Designing a minibinder for a Streptomyces NUDIX domain-containing protein

How can a small protein grip a surface where exposed backbone, greasy side chains and charges lie side by side? That is the problem posed by this site on a NUDIX domain-containing protein from Streptomyces. The edge of a strand offers hydrogen bonds, a neighbouring helix offers nonpolar surface, and around both sit glutamates and arginines that are costly to take out of water.

The target sequence: MRVRPSARGLVLNESAEVLLLRAEDSTPVDPANPHLLHYWVTPGGGVKEGETAEQALIRELYEETGLVGVEIGGEVWLRELELDLPKHGRVRSHERYFLCRSRETRTTGEFMTDSEREVIKETRWWPLDELAASSEVVRPPGFVALVRAVLADGPPAVPLRIT

The starting binder, 70 residues long: MRVRIEIKPGRIMELENIRFESLRFNFGEELVIVFLRYVDADGEEWTYAFIMPSSEFKEFERKLRRKLRQ

The predicted pose of the binder on its target:
């Protein structure tokens, strides 16, 4: 099975709100959750040939949200899972999550690729308490608790493996 | 060593222990990704990453390299 490296951002603004994207897939991408089509996810995506993870993250942030600058901190989480992706088929995704801070809150979908426009339907800065009280599905699972741990303790010396 | 940098009009950052890296990428509009690595007062490593037009990058790089030689 092909390994697909990905870079994702835990992007926080000065109010400690977290940036999430609403994904609405036409077909399920997670075989372990075959009914899941609509959910919130961190910005990010696949690392292209010749890119570092940080370069991929900055490119994806620009494409998905129009953000042009962030501070990238430590790597907080590692997530490995099998996905069935429309453009890439069945892969073992290796997702690296980086703590990011943004002083800008305005976002735009102007720079989204065609495939992103098909899937990404909303961009939102979420207050954590509001997200926790909502009925929204967020990926990775346990997202609010994971973010709260990072805010309380800072990035770990070694990234936490998550599911 | 602390350096004051205007990374774009109106945005000034004070950086400590700077390690400069710049990488050039075209995002359809001839843009450049700039990485400025630094260590904050608590010893944590950060990278400020931002995008600027390639037409502005040459002057930005010249100004930054001059400051780093001081």
């Amino acid at each position: 099975m092909r390994v697909r490296p990905s870079a994702r951002g835990l992007v926080l603004n000065e109010s400690a709100e977290v940036l999430l994207l609403r994904a609405e897939d036409s077909t399920p991408v997670d075989p372990a959750n075959p009914h899941l089509l609509h959910y919130w996810v961190t910005p990010g995506g696949g690392v292209k040939e010749g890119e570092t993870a940080e370069q991929a993250l900055i490119r994806e942030l620009y494409e998905e949200t129009g953000l042009v600058g962030v501070e990238i901190g430590g790597e907080v989480w590692l997530r490995e899972l099998e996905l069935d992706l429309p453009k890439h088929g069945r892969v073992r995704s290796h997702e690296r999550y980086f703590l990011c801070r943004s002083r800008e809150t305005r976002t735009t979908g102007e720079f989204m690729t065609d495939s992103e426009r098909e899937v990404i339907k909303e961009t939102r800065w979420w207050p954590l308490d509001e997200l926790a009280a909502s009925s929204e599905v967020v990926r990775p699972p346990g997202f609010v608790a994971l973010v709260r741990a990072v805010l309380a303790d800072g990035p770990p010396a070694v990234p936490l493996r998550i599911t | 060593m602390r350096v004051r940098i205007e990374i774009k009009p109106g945005r000034i950052m004070e950086l400590e222990n700077i390690r400069f890296e710049s990488l050039r990428f075209n995002f359809g509009e001839e843009l450049v990704i700039v990485f400025l690595r630094y260590v904050d007062a608590d010893g944590e490593e950060w990278t400020y990453a931002f995008i600027m037009p390639s037409s502005e990058f040459k002057e930005f790089e010249r100004k930054l390299r001059r400051k780093l030689r001081q």

All structures and outcomes described here come from computational prediction, and no binding has been measured.

At the start, the binder's fourth strand pairs with the target, with T47, A49 and V68's partner I51 forming a row of backbone hydrogen bonds to target I72, V70 and V68. Binder L31, I33 and F35, on the third strand, rest against the target helix. Each step alters the incumbent, meaning the best design so far, and is judged against it.

What does T47L do in the binder's fourth strand? It is predicted to diminish binding, and the starting design stays. T47 shares a backbone hydrogen bond with target I72, whereas the leucine variant cannot be placed reliably on the target. Leucine has the same backbone groups, so the cause may lie in its greater bulk or its lack of a hydroxyl.

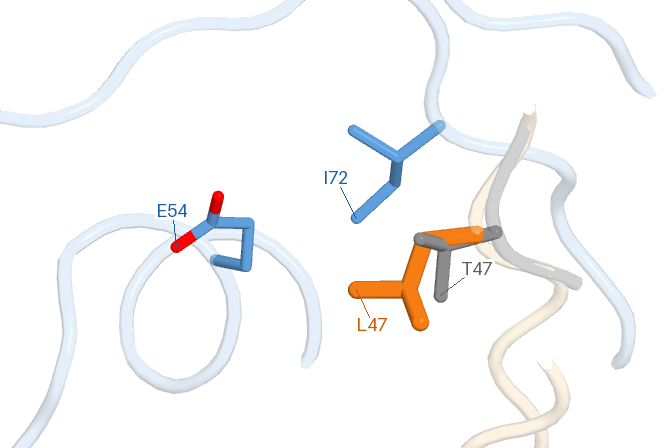
T47L beside target E54 and I72, with the old side chain in gray, the new one in orange and target residues in blue. Dashes in these pictures mark polar contacts in a single prediction; the text counts only contacts that most of the models share.

How does Y38G, in the third strand, fare? Computed binding goes down sharply, and the substitution is dropped. Y38 hydrogen bonds to target E71, and with glycine no dependable bound arrangement emerges. Glycine removes the ring and its hydroxyl and also loosens the strand, any of which could contribute.

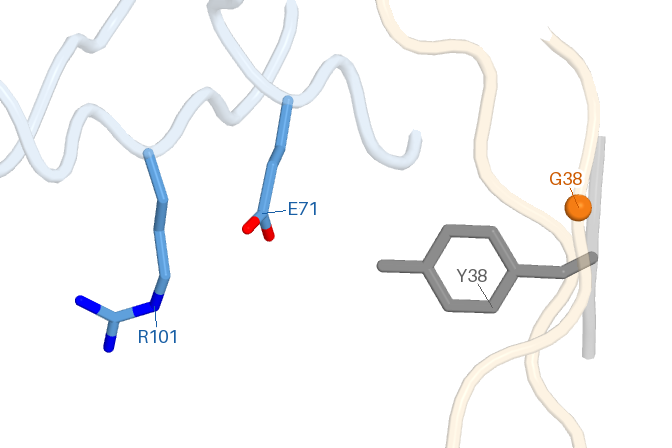
Y38G with target E71 and R101.

What follows from I51V in the fourth strand? Predicted binding is improved, and this variant becomes the incumbent. Valine, one carbon smaller, keeps the contact with target Y62 and the backbone bond to target V68 but no longer reaches target I58. Elsewhere, binder K8, R11 and N26 gain contacts with target V68, E104 and Q55 respectively, while binder F27 and Y48 part from target R59 and V70. The smaller side chain may let the sheet settle more comfortably.

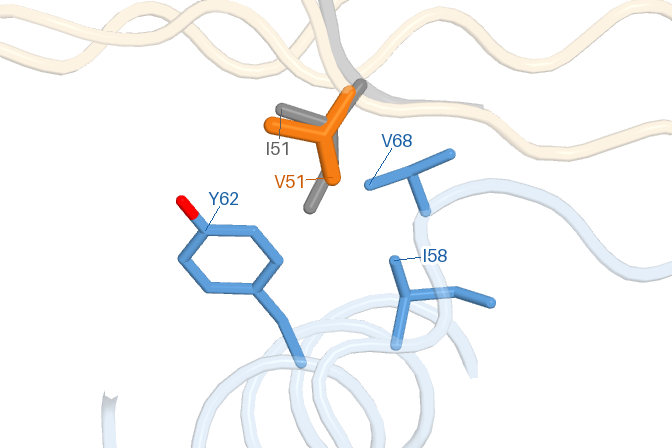
I51V with target I58, Y62 and V68.

What happens when R11K and R24E are made together in the second strand? Predicted binding is essentially unchanged, so neither is kept. Like the arginine, K11 lies against target E104, and it adds a salt bridge there and a contact with target V68. E24 gives up the salt bridge that R24 makes with target E54. A gain and a loss may be cancelling, or both may matter little.

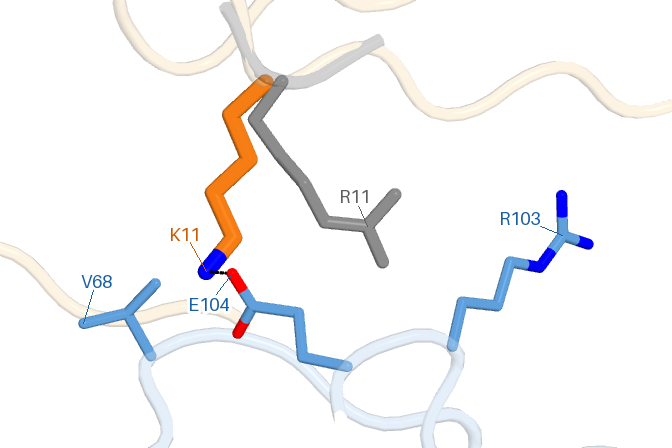
R11K with target V68, R103 and E104.

Does I33L, in the third strand, make a difference? It is predicted to diminish binding greatly, and the incumbent stands. Leucine retains isoleucine's contact with target I58 and also meets target Q55. However, binder Y38 loses a hydrogen bond to target R101, K8 and N26 lose their recently gained contacts, and binder R11 comes near the like charge of target R103. Moving the side chain's branch point seems to shift the wider interface unfavorably.

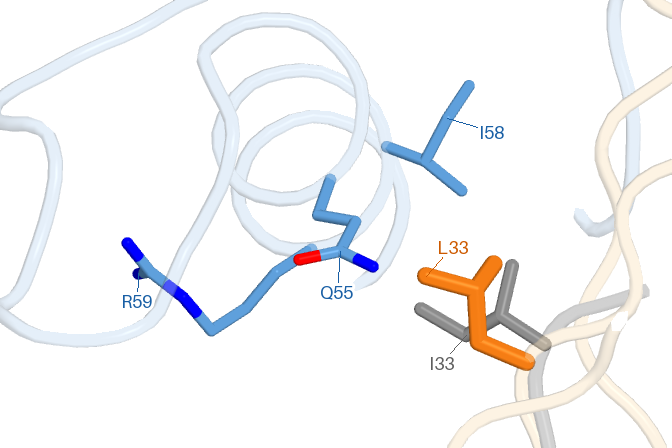
I33L with target Q55, I58 and R59.

And what about I33K at the same position? Computed binding goes up, and K33 joins V51 in the incumbent. Lysine still rests on target I58 and extends along target R59, while binder A49 and V51 gain contacts with target I72 and V68. With a positive arginine as its new neighbour, charge attraction is not the obvious explanation. More plausibly, the flexible, unbranched chain supplies nonpolar surface while allowing the paired strands to sit closer.

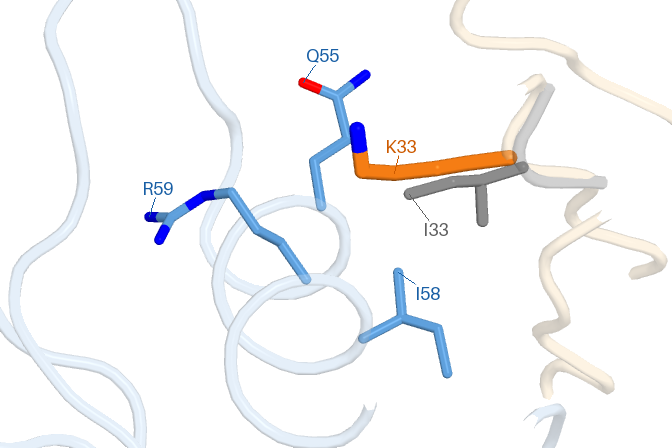
I33K with target Q55, I58 and R59.

What comes of combining R11V in the second strand with F57A in the binder's helix? The pair is predicted to boost binding, and both are carried forward. In the incumbent, R11 forms a salt bridge with target E104 and a hydrogen bond to the backbone of target G69, whereas V11 simply leans on E104. Binder position 57 has no lasting contact with the target before or after. The contacts do not explain the gain, and neither substitution can be credited alone.

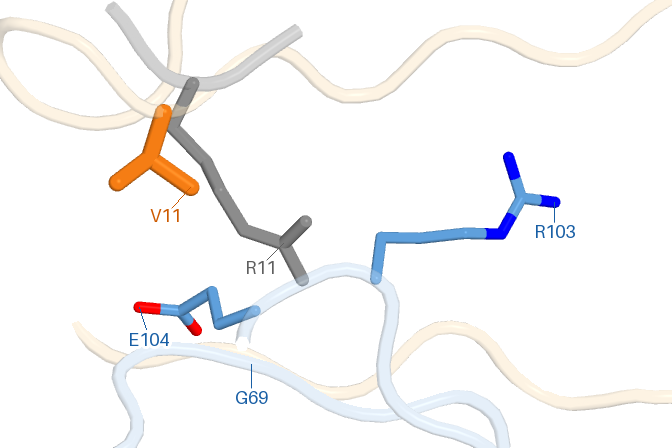
R11V with target G69, R103 and E104.

How does the design respond to F35K in the third strand together with A49Y in the fourth? Predicted binding is severely reduced, and both are discarded. F35 covers target E54, Q55 and I58, while A49 tucks against target I58 and I72 and bonds to the backbone of target V70. The variant finds no convincing position on the target. Tyrosine may be too large for alanine's space, lysine may replace the ring poorly, or both.

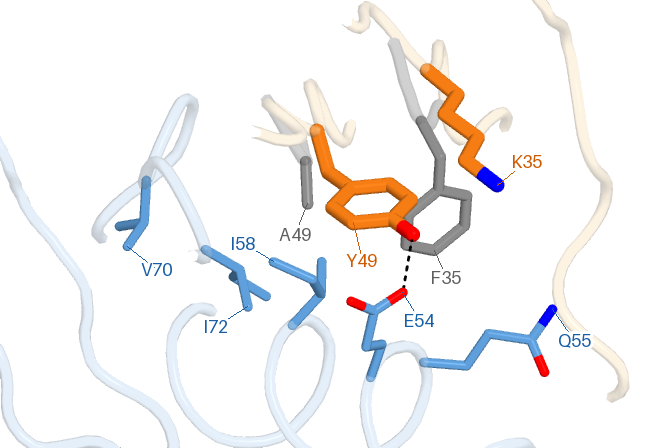
A49Y and F35K with target E54, Q55, I58, V70 and I72.

What is the effect of Y38F in the third strand? Computed binding goes down steeply, so tyrosine stays. In the incumbent, Y38 hydrogen bonds to both target E71 and R101, and with phenylalanine the placement of the binder becomes uncertain. Since only the hydroxyl is removed, these polar bonds are probably central to what the position contributes.

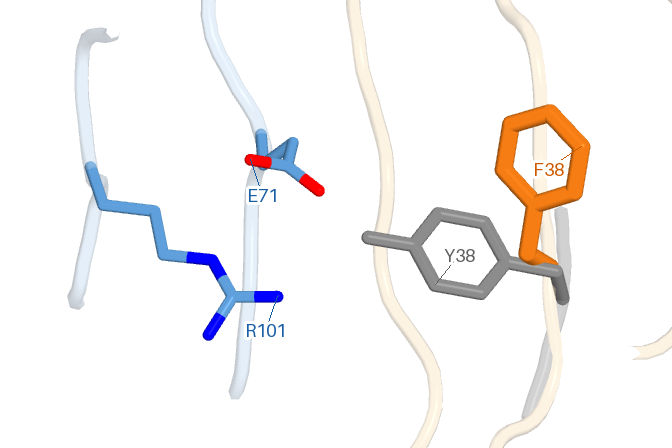
Y38F, laid onto the earlier design's pose, with target E71 and R101.

Where does W46V, in the fourth strand, leave the design? Predicted binding is much reduced, and the incumbent is retained. The tryptophan spreads across target E71, I72, G73, L99 and R101, while the valine variant yields no trustworthy complex. Valine suits a strand well, but it is presumably far too small to cover this patch.

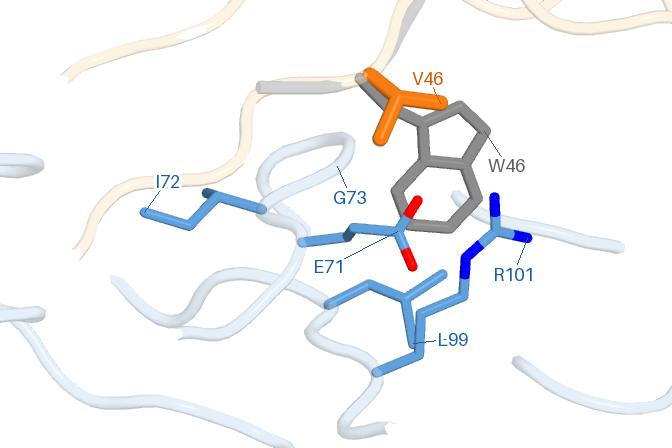
W46V, laid onto the earlier design's pose, with target E71, I72, G73, L99 and R101.

What does N26Y bring to the second strand? Computed binding stays about level, and asparagine remains. Either side chain only grazes target Q55, which suggests a peripheral position. Elsewhere, binder K33 gains a salt bridge with target E51 but approaches the positive charge of target R59, and binder T47 loses its hydrogen bond and packing with target E54. These shifts may offset one another.

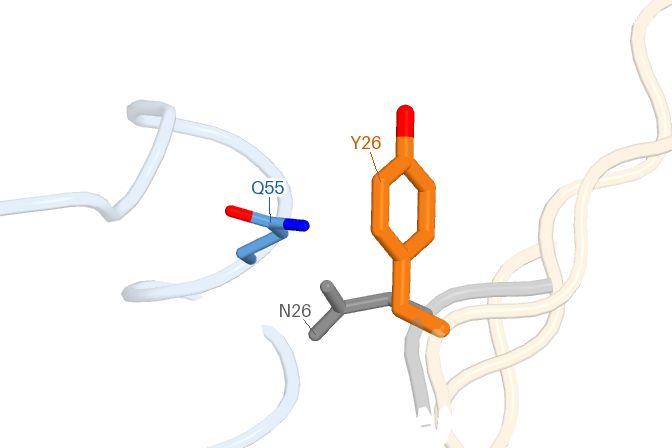
N26Y with target Q55.

How does Y48I play out in the fourth strand? It is predicted to diminish binding by a wide margin and is not adopted. Y48 lies over target G69 and E71, and the isoleucine variant has no well-defined binding position. Glycine leaves the target backbone exposed, and a flat ring probably covers such a surface better than a short, branched side chain can.

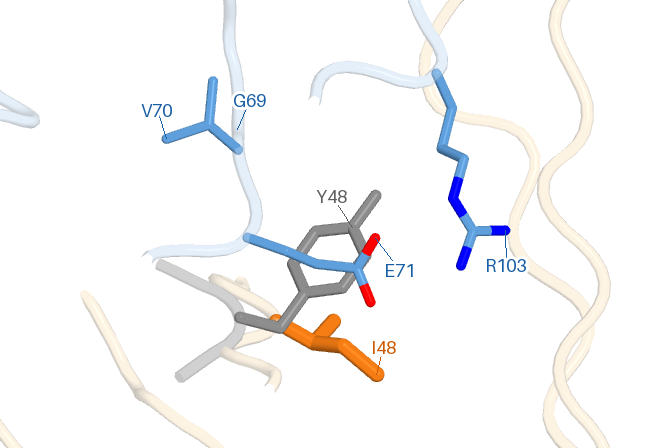
Y48I, laid onto the earlier design's pose, with target G69, V70, E71 and R103.

What if the fourth strand carries W46Y? Predicted binding is strongly reduced, and tryptophan keeps its place. As with valine, the binder cannot be positioned with confidence, so nothing reliably replaces the contacts stretching from target E71 to L99 and R101. Being aromatic is apparently insufficient here, and the size and shape of tryptophan's fused rings seem to matter.

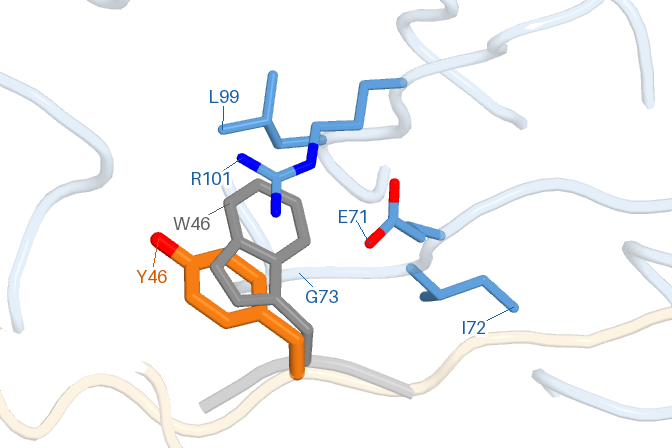
W46Y, laid onto the earlier design's pose, with target E71, I72, G73, L99 and R101.

What results from I7W in the first strand along with T47I in the fourth? Computed binding goes down, and neither is carried forward. W7 settles against target V68, which I7 only brushes. I47 keeps the backbone bond to target I72 and still touches target E54, but loses threonine's hydrogen bond to that glutamate. Among other shifts, binder M13 meets target E71 and R103, while binder K8 and V11 leave target V68 and E104. A useful hydroxyl at position 47 would fit both this result and T47L, although the tryptophan may share responsibility.

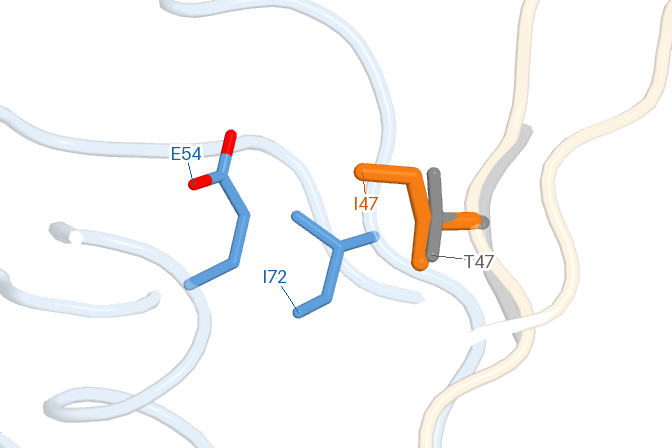
T47I with target E54 and I72.

How does Y38L, in the third strand, compare with the incumbent? It is predicted to diminish binding heavily and is set aside. Leucine's side chain cannot reproduce the hydrogen bonds to target E71 and R101, and no credible complex is obtained. Taken with glycine and phenylalanine, this suggests that nonpolar bulk cannot stand in for a well-placed hydroxyl.

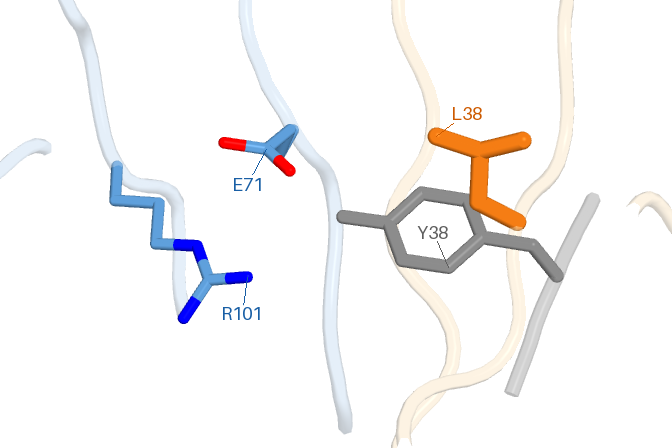
Y38L, laid onto the earlier design's pose, with target E71 and R101.

What do R24A and N26P do together in the second strand? Computed binding goes down a long way, leaving the incumbent in place. The salt bridge from R24 to target E54 disappears, as does the glancing contact of N26 with target Q55. Binder F25 and F27 now meet the target helix, and binder V51 loses its packing against target V68. Because R24 is also replaced in an earlier pair with little net effect, suspicion falls on proline, which tends to disrupt strands, but this step does not separate the two.

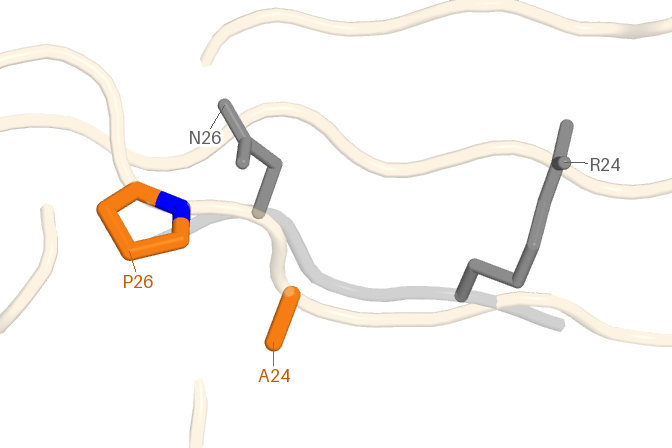
R24A and N26P, with the old binder laid onto the new pose and no target residue close enough to be drawn.

The best design overall carries R11V, I33K, I51V and F57A, and its predicted binding is greatly improved over the start, with a confidently modelled interface.

Its sequence: MRVRIEIKPGVIMELENIRFESLRFNFGEELVKVFLRYVDADGEEWTYAFVMPSSEAKEFERKLRRKLRQ

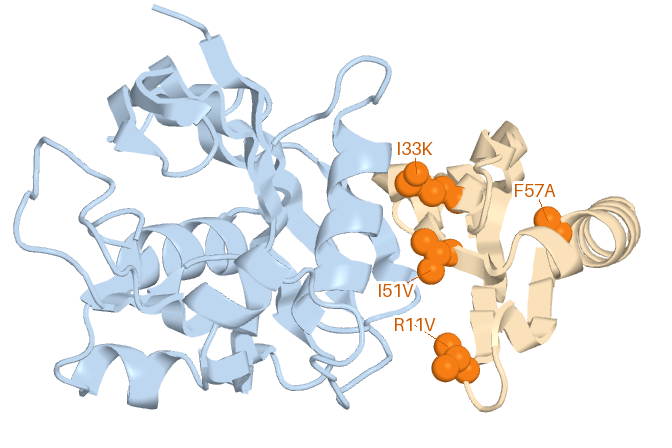
The whole final complex, with the target in pale blue, the binder in pale orange and the side chains that differ from the start as orange spheres.

Against this target, the predictions favor a binder strand whose positions 47, 49 and 51 pair with the backbone of target I72, V70 and V68, supported by particular aromatic side chains. These are tryptophan at binder position 46 for the broad patch around target G73 and L99, tyrosine at 48 over target G69 and E71, and tyrosine at 38 with its hydroxyl reaching target E71 and R101. Facing the target helix, they favor threonine at binder position 47 beside target E54, compact valine at 51 beside target Y62, and unbranched lysine at 33 across target I58. Binder F35 and the small A49 appear worth keeping, and V11 and A57 worth including, though each is tested only as part of a pair.

The predictions argue against shrinking binder W46 or Y48, removing the hydroxyl of Y38, and placing leucine at 33 or 47. With less certainty, they also discourage a bulky residue at 49 and a proline in the binder's second strand.